The starting design was a 76-residue minibinder that laid its second and third helices, and the loop between them, against the major type 1 subunit fimbrin (pilin) of the Acinetobacter calcoaceticus/baumannii complex.

Target: MKKIALIASLAVAGIANVYASDGKITINGEITDQTCTLIGPGGKDFTVTLPTVGRGALATAGSTTGLTPFTLTASNCPATKISTYFEPHPLTVNLATGRLKNSTAAGSATLVEVELLGDNGLPIALKGVDSTGAQTNSQIVTMAAGESKDLQYAAQYYATGAATAGLVNTSIEYTVIYP

Starting design: DDSSSESAFQKAMNAYALAEFRKEAKKMSDEELIDYHDELWAQLKQIPPSLANSEQRKLLRLFMFVILDILEARQQ

The two are predicted to dock like this:
């Protein structure tokens, strides 16, 4: 009698879960800050190599040559509009022209800049943003959630005068924006 | 419409802050302007380039553009 009653009392401890509540609701979720990934050929940090060209192709201000396409791949975006923003740094961008300055290191060409072009073949206005913050001629694309899309750009030489022979080296940072 | 009223107030405060910044930035040398531009850019790079942060990032870029506009004007 006592031993059976004690065993029954200990077994009620396992049944106490039945008396504690009517049931359990488990609620799971995640809050995340979804960011589009923009990646160039070979990674987020990549090189565009312009062809070697002769000075004759750059003898007159306004002449262009060496058009070289490159691609940024957008992925992991929310369903929204995106654009590529090319950072107009005051030491690397000619603020008056909106083109990339060449290095001034010894052996550098002079009177030449690098021009970035949108998918419409027109110069990207590196300092010319619209009311949404997008750079003119930097394409605005609509992304579906989870869509992967290739964004086409190009770079070329631009003569600001009779270009001298030498190296052309420049760089620019880029990021996604949501116009 | 409380959200619309708060947005209008925030836009007015931002415009005021940009105008006051422009007055002070015009007093700075080219070297000081480039240094401050780089400080703002470092702050921008600490903010993830997400949809949720896009308005905050746009505001920082507006301050950076005030600097770029002053530097451009001095080159001409």
């Amino acid at each position: 009698m006592k031993k059976i009653a004690l065993i029954a009392s200990l077994a009620v401890a396992g049944i106490a879960n039945v008396y504690a509540s009517d049931g359990k609701i488990t609620i799971n979720g995640e809050i995340t800050d979804q960011t589009c990934t923009l990646i160039g050929p070979g990674g987020k940090d990549f090189t565009v190599t312009l062809p070697t060209v002769g000075r004759g192709a750059l003898a007159t201000a306004g002449s262009t040559t060496g058009l070289t396409p490159f691609t940024l791949t957008a992925s992991n975006c929310p369903a929204t509009k995106i654009s590529t923003y090319f950072e107009p740094h005051p030491l690397t961008v000619n603020l008056a022209t909106g083109r990339l300055k060449n290095s001034t290191a010894a052996g550098s060409a002079t009177l030449v800049e690098v021009e970035l072009l949108g998918d419409n073949g027109l110069p990207i206005a590196l300092k010319g943003v619209d009311s949404t913050g997008a750079q003119t001629n930097s394409q605005i694309v609509t992304m579906a959630a989870g869509e992967s899309k290739d964004l086409q750009y190009a770079a070329q030489y631009y003569a600001t005068g009779a270009a001298t022979a030498g190296l052309v080296n420049t760089s620019i940072e880029y990021t996604v924006i949501y116009p | 419409d409380d959200s619309s009223s708060e947005s209008a107030f925030q836009k007015a405060m931002n415009a005021y802050a940009l105008a006051e910044f422009r007055k002070e930035a015009k007093k700075m040398s080219d070297e000081e302007l480039i240094d401050y531009h780089d400080e703002l850019w470092a702050q921008l790079k600490q903010i993830p380039p997400s949809l949720a942060n896009s308005e905050q990032r746009k505001l920082l870029r507006l301050f950076m553009f005030v600097i770029l506009d002053i530097l451009e004007a001095r080159q001409q």

All structures and binding outcomes described here came from a model, and none was measured.

From helix 2, binder I34, H37 and D38 met the target loop spanning H89 to L91, while W41 and K45 reached target E173. Binder P49, L51 and S54 gathered around target Y178. Along helix 3, binder R61 and F65 lay against target Y85, L68 and L71 touched target P90, and D69 and E72 paired with target K127.

The first step was R61M, and predicted affinity fell far below that of the starting design. The binder's arginine had packed against target Y85 and formed a salt bridge with E87. With methionine, the model could not place the binder reliably. A long, greasy side chain was apparently no substitute for one ending in a guanidinium group.

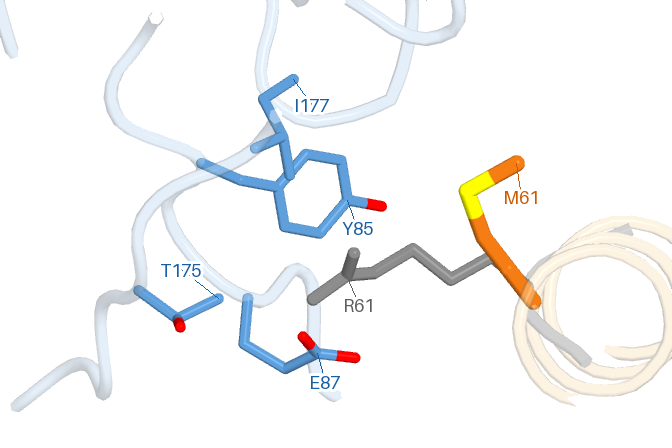
R61M, laid onto the earlier pose near target Y85, E87, T175 and I177, with the old side chain gray, the new one orange and target residues blue. Here and below, any dashes link polar atoms that lie close in one sampled model; a bond that most other predictions lack is treated as absent in the text.

Engineered into the starting design, the L71V mutation loosened predicted binding. Leucine in helix 3 had rested on target P90, whereas valine touched L95 instead. Binder H37 also lost P90, and I34 lost target L91. The shorter side chain probably left this hydrophobic loop less well covered.

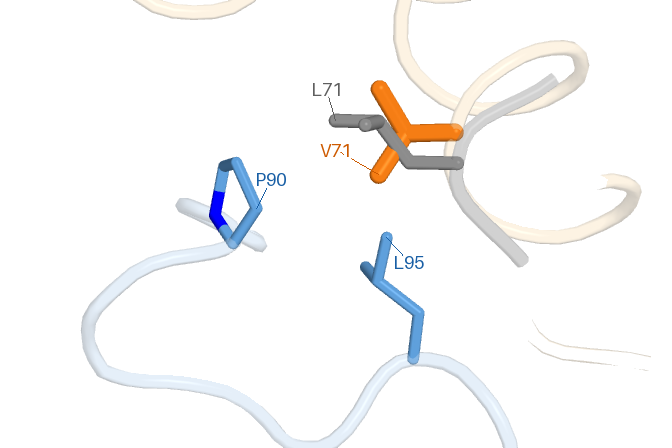
L71V with target P90 and L95.

Once L68V was made, the modelled interaction was undermined. The binder's leucine had reached target P88, P90, L95 and K127. Valine kept L95 and K127 but missed the prolines, and the salt bridge from binder D69 to target K127 disappeared. It seems to have given up reach without offering anything in return.

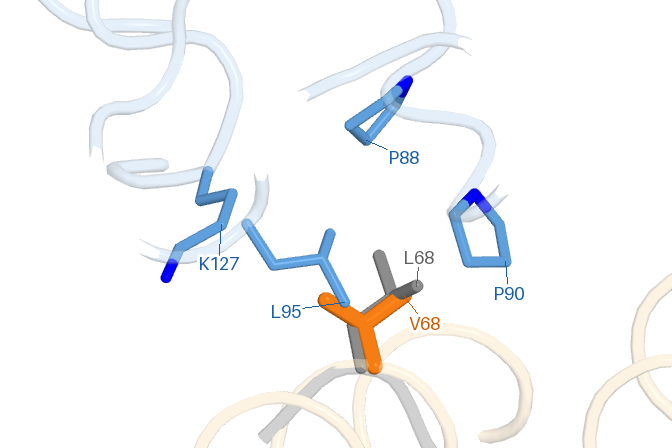
L68V with target P88, P90, L95 and K127.

With L68N, the binder was predicted to bind more strongly than the starting design, and it became the running best. Asparagine stayed against target L95 and hydrogen-bonded to the backbone of P88. Its amide is about as long as leucine's side chain, and presumably satisfied a backbone group that hydrocarbon could only cover.

The pose shifted too. Binder H37 gained a hydrogen bond to target E87, and W41 exchanged target H89 for Y85. The gain came even though binder R61 lost its salt bridge to target E87 and D38 moved close to that same negative charge, so the new bond at position 68 may not be the whole explanation.

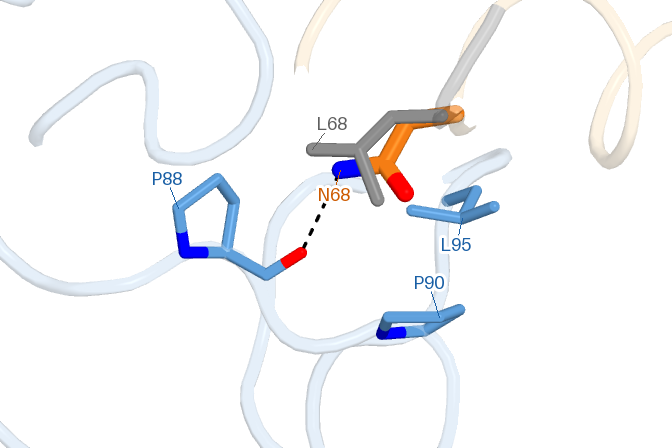
L68N with target P88, P90 and L95, the old binder laid onto the new pose.

Computed affinity after Y36H stood about level with that of the running best, which stayed unchanged. Neither tyrosine nor histidine at this helix 2 position made a lasting contact with the target. Binder L51 came away from target P78 and T80 at no evident cost.

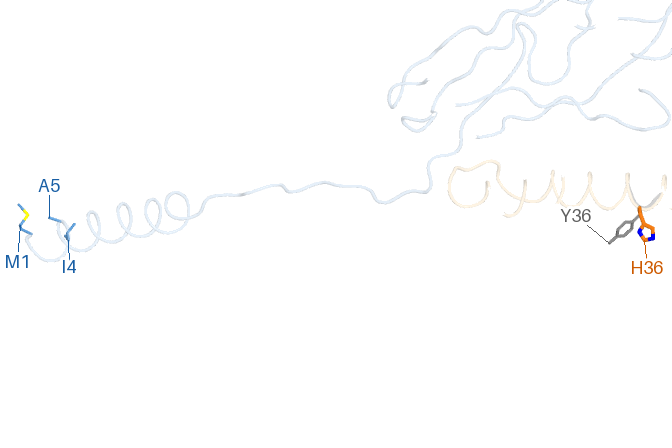
Y36H with target M1, I4 and A5.

Introduced next, the L59W mutation tightened predicted binding and was carried forward, making L59W/L68N the running best. Neither leucine nor tryptophan here touched the target consistently. Other parts of helix 3 gained packing: L62 on target T132, M64 on Y85 and F65 on K127. Meanwhile, binder L51 left target P78 and T80, and R61 lost a hydrogen bond to the backbone of target G133. The bulky indole may have changed how the helix settled, but the contacts gave no direct explanation.

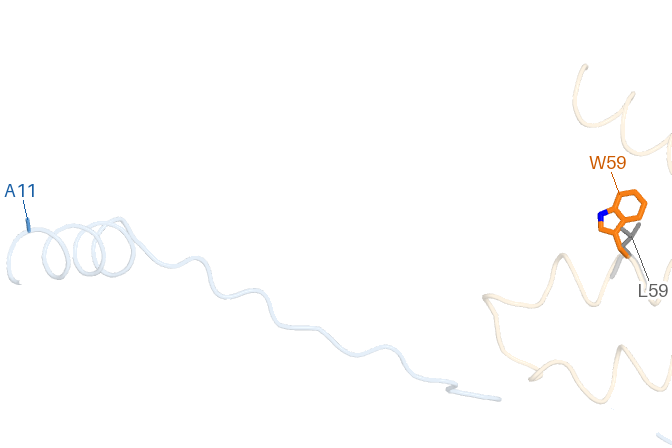
L59W with target A11.

When S50T was made, the modelled interaction was essentially preserved, and serine was retained. Both residues in this binder loop only grazed target Q34, T35 and Y178. The pose moved, with binder L51 regaining target P78 and T80 while L62 lost T132 and F65 lost D130. These exchanges apparently balanced out.

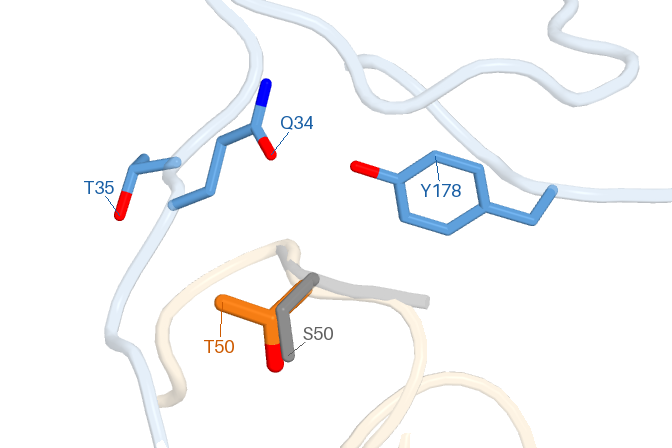
S50T with target Q34, T35 and Y178.

The W41K binder was expected to bind far more weakly than the running best. Tryptophan had spread across target Y85, E87, E173 and T175, with hydrogen bonds to the glutamates. Lysine made salt bridges to those glutamates but gave up Y85 and T175, and binder H37 lost its hold on target E87 and P88. Charge pairing on an exposed surface probably could not replace the broad face of the indole.

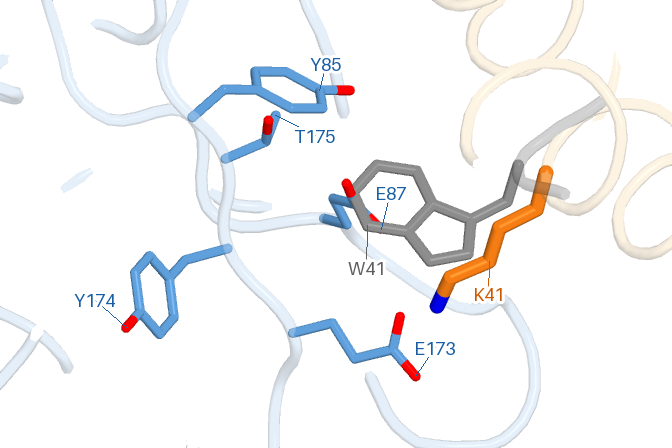
W41K with target Y85, E87, E173, Y174 and T175.

Predicted affinity after D38H dropped far below that of the running best. The binder's aspartate had sat uncomfortably near target E87, but it also hydrogen-bonded to H89. Histidine removed the like-charge pairing, yet no dependable pose emerged. The bond to H89, or simply the fit of a small side chain, likely mattered more than the repulsion.

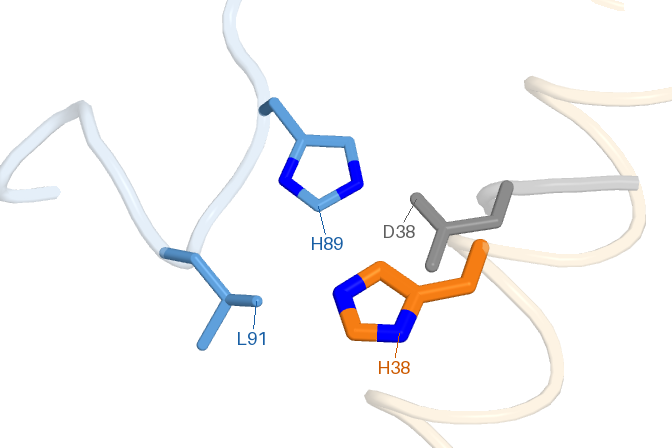
D38H with target H89 and L91.

Placed in the running best, the P49A mutation left computed binding much as it was, and was not kept. The binder's proline had packed on target T35 and V176. Alanine lost that packing but held the backbone hydrogen bond to target Y178, and binder L62 picked up target S131. The ring appeared dispensable while the main-chain bond survived.

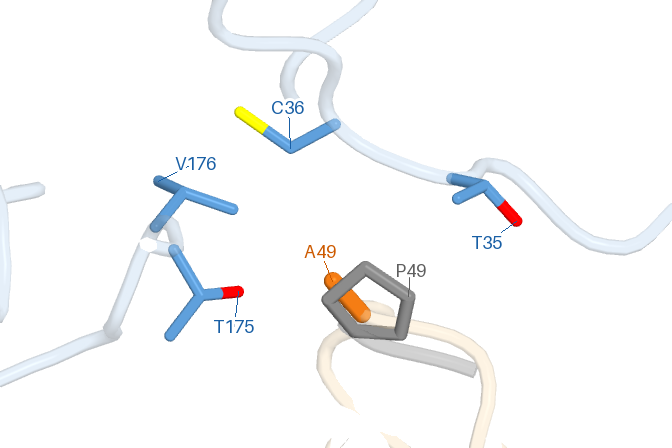
P49A with target T35, C36, T175 and V176.

Once S54A was made, the predicted interaction held roughly steady, and the running best again stood. Serine and alanine both packed on target Y178, suggesting that the hydroxyl added little. Changes elsewhere, including a new backbone hydrogen bond between binder P49 and target C36, brought no net benefit.

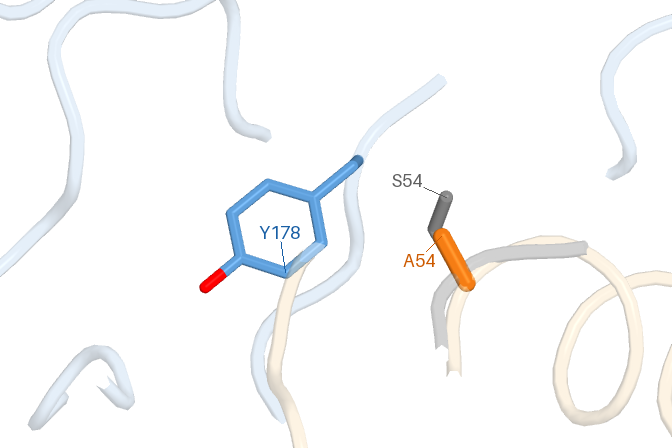
S54A with target Y178.

Carrying F65L, the binder was modelled to bind about as strongly as the running best, so phenylalanine stayed. Its ring had covered the target loop from K127 to D130, whereas leucine reached only G128 and V129. In the shifted pose, binder W41 gained target Y174 and L44 gained T175, while M64 left Y85. A smaller hydrophobic residue seemed adequate, perhaps because packing was recovered elsewhere.

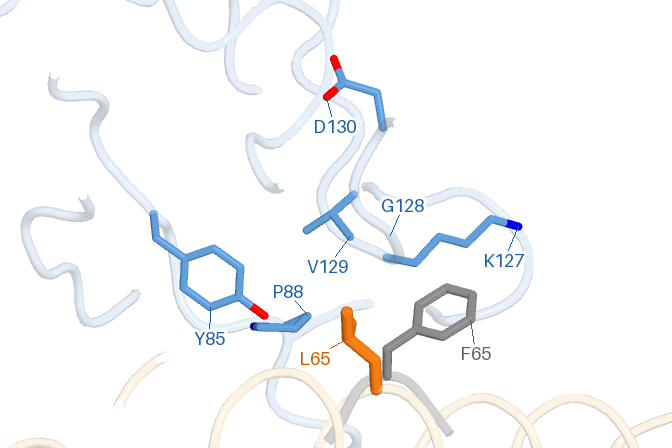
F65L with target Y85, P88, K127, G128, V129 and D130.

Expected affinity after R61K lay far below that of the running best. By now the binder's arginine packed on target Y85 and I177 without a salt bridge. Lysine conserved the charge but yielded no convincing placement, which argued that positive charge alone was insufficient.

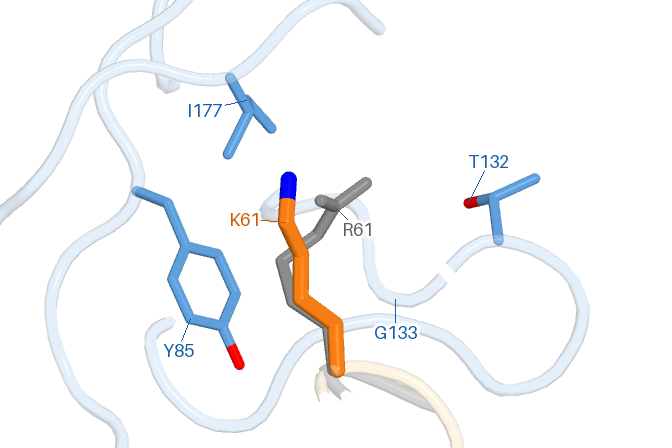
R61K, laid onto the earlier pose near target Y85, T132, G133 and I177.

At the same position, the R61Q mutation greatly loosened predicted binding. Glutamine offered a flat, polar end on a shorter, neutral chain, and again the binding mode was left uncertain. Taken with methionine and lysine, this suggested that the surface by target Y85 and I177 suited arginine's particular combination of length and a planar, charged tip.

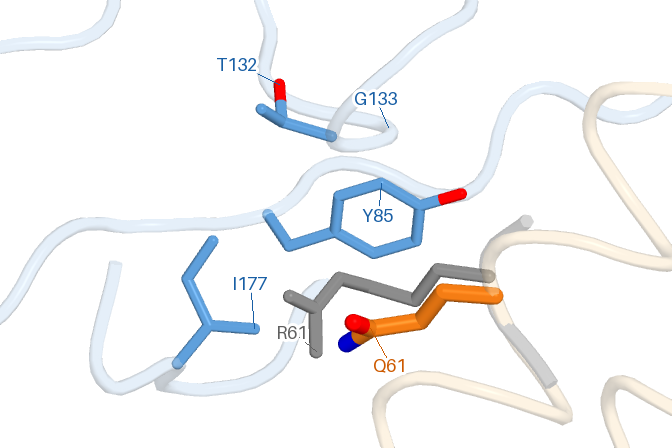
R61Q, laid onto the earlier pose near target Y85, T132, G133 and I177.

Once N68S was made, the modelled interaction was severely undermined, with no trustworthy pose. The binder's asparagine had bonded to the backbone of target P88 while touching L95. Serine can also hydrogen-bond, but was probably too short to do both. As with valine, shortening this side chain was costly.

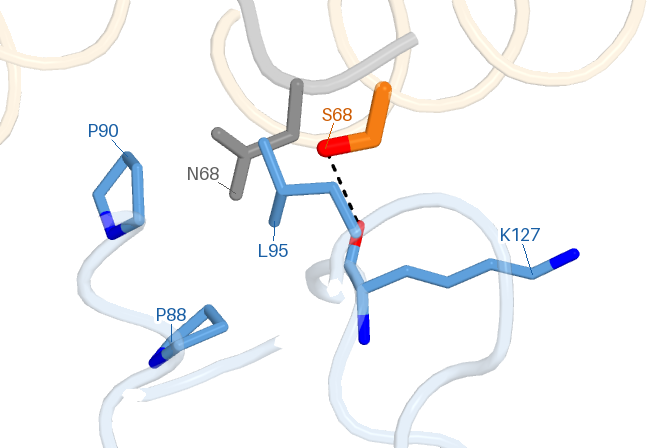
N68S with target P88, P90, L95 and K127.

The E72Q binder was predicted to bind much more weakly than the running best. Glutamate had packed on target L95, A96 and K127 and formed a salt bridge with that lysine. Glutamine has nearly the same shape, yet the model found no secure arrangement for it, pointing to the negative charge as the important feature.

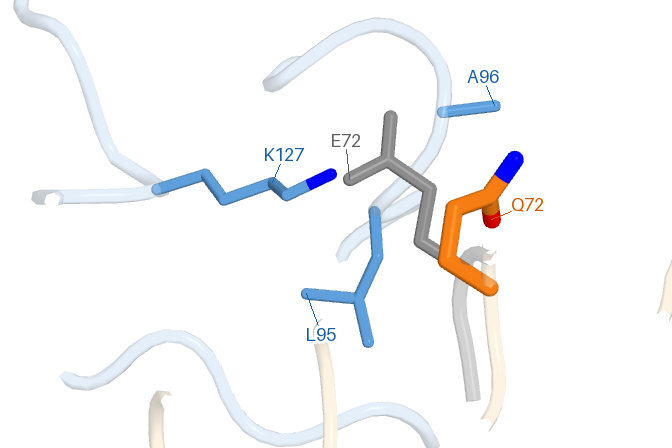
E72Q with target L95, A96 and K127.

Computed affinity after M64R stood far below that of the running best. The binder's methionine had packed on target Y85. Arginine went to target E87 instead and formed a salt bridge, while binder H37 lost E87 and P88, and I34 lost P90. The new ion pair seems to have displaced a more useful set of helix 2 contacts.

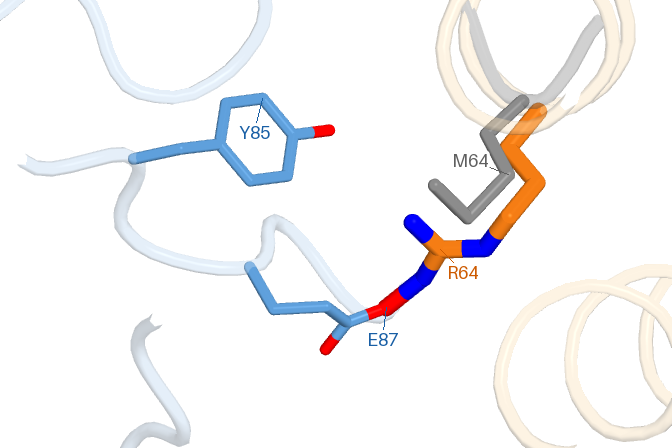
M64R with target Y85 and E87.

The best design overall was L59W/L68N, which had a confidently modelled interface and was predicted to bind more strongly than the starting design.

Final design: DDSSSESAFQKAMNAYALAEFRKEAKKMSDEELIDYHDELWAQLKQIPPSLANSEQRKWLRLFMFVINDILEARQQ

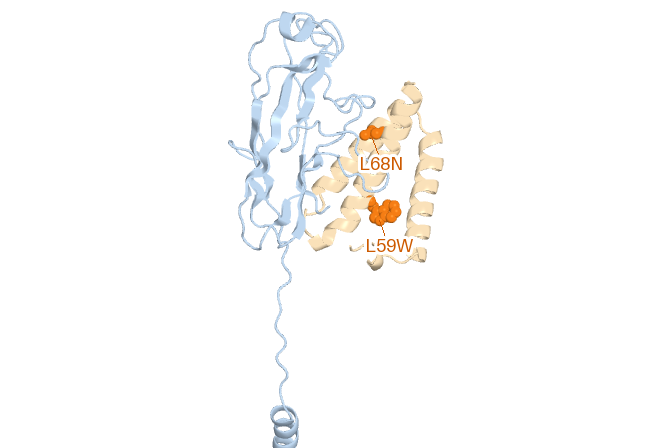
The final complex, with the target pale blue, the binder pale orange and the side chains that differ from the start as orange spheres.

For this target, the predictions favored broad packing around Y85, supplied by binder W41, R61 and M64, with a large aromatic at 41 and arginine specifically at 61. Along the target loop from P88 to L95, they favored asparagine at binder 68 to reach the backbone, leucine at 71 to cover P90, and aspartate at 38 to meet H89. Target K127 was best served by keeping the acid at binder 72, and tryptophan at 59 helped without steady contact of its own. Binder positions 36, 49, 50, 54 and 65 tolerated the substitutions tried. The changes to avoid were shortening 68 or 71, neutralizing 72, and trading packing at 41 or 64 for a salt bridge to target E87.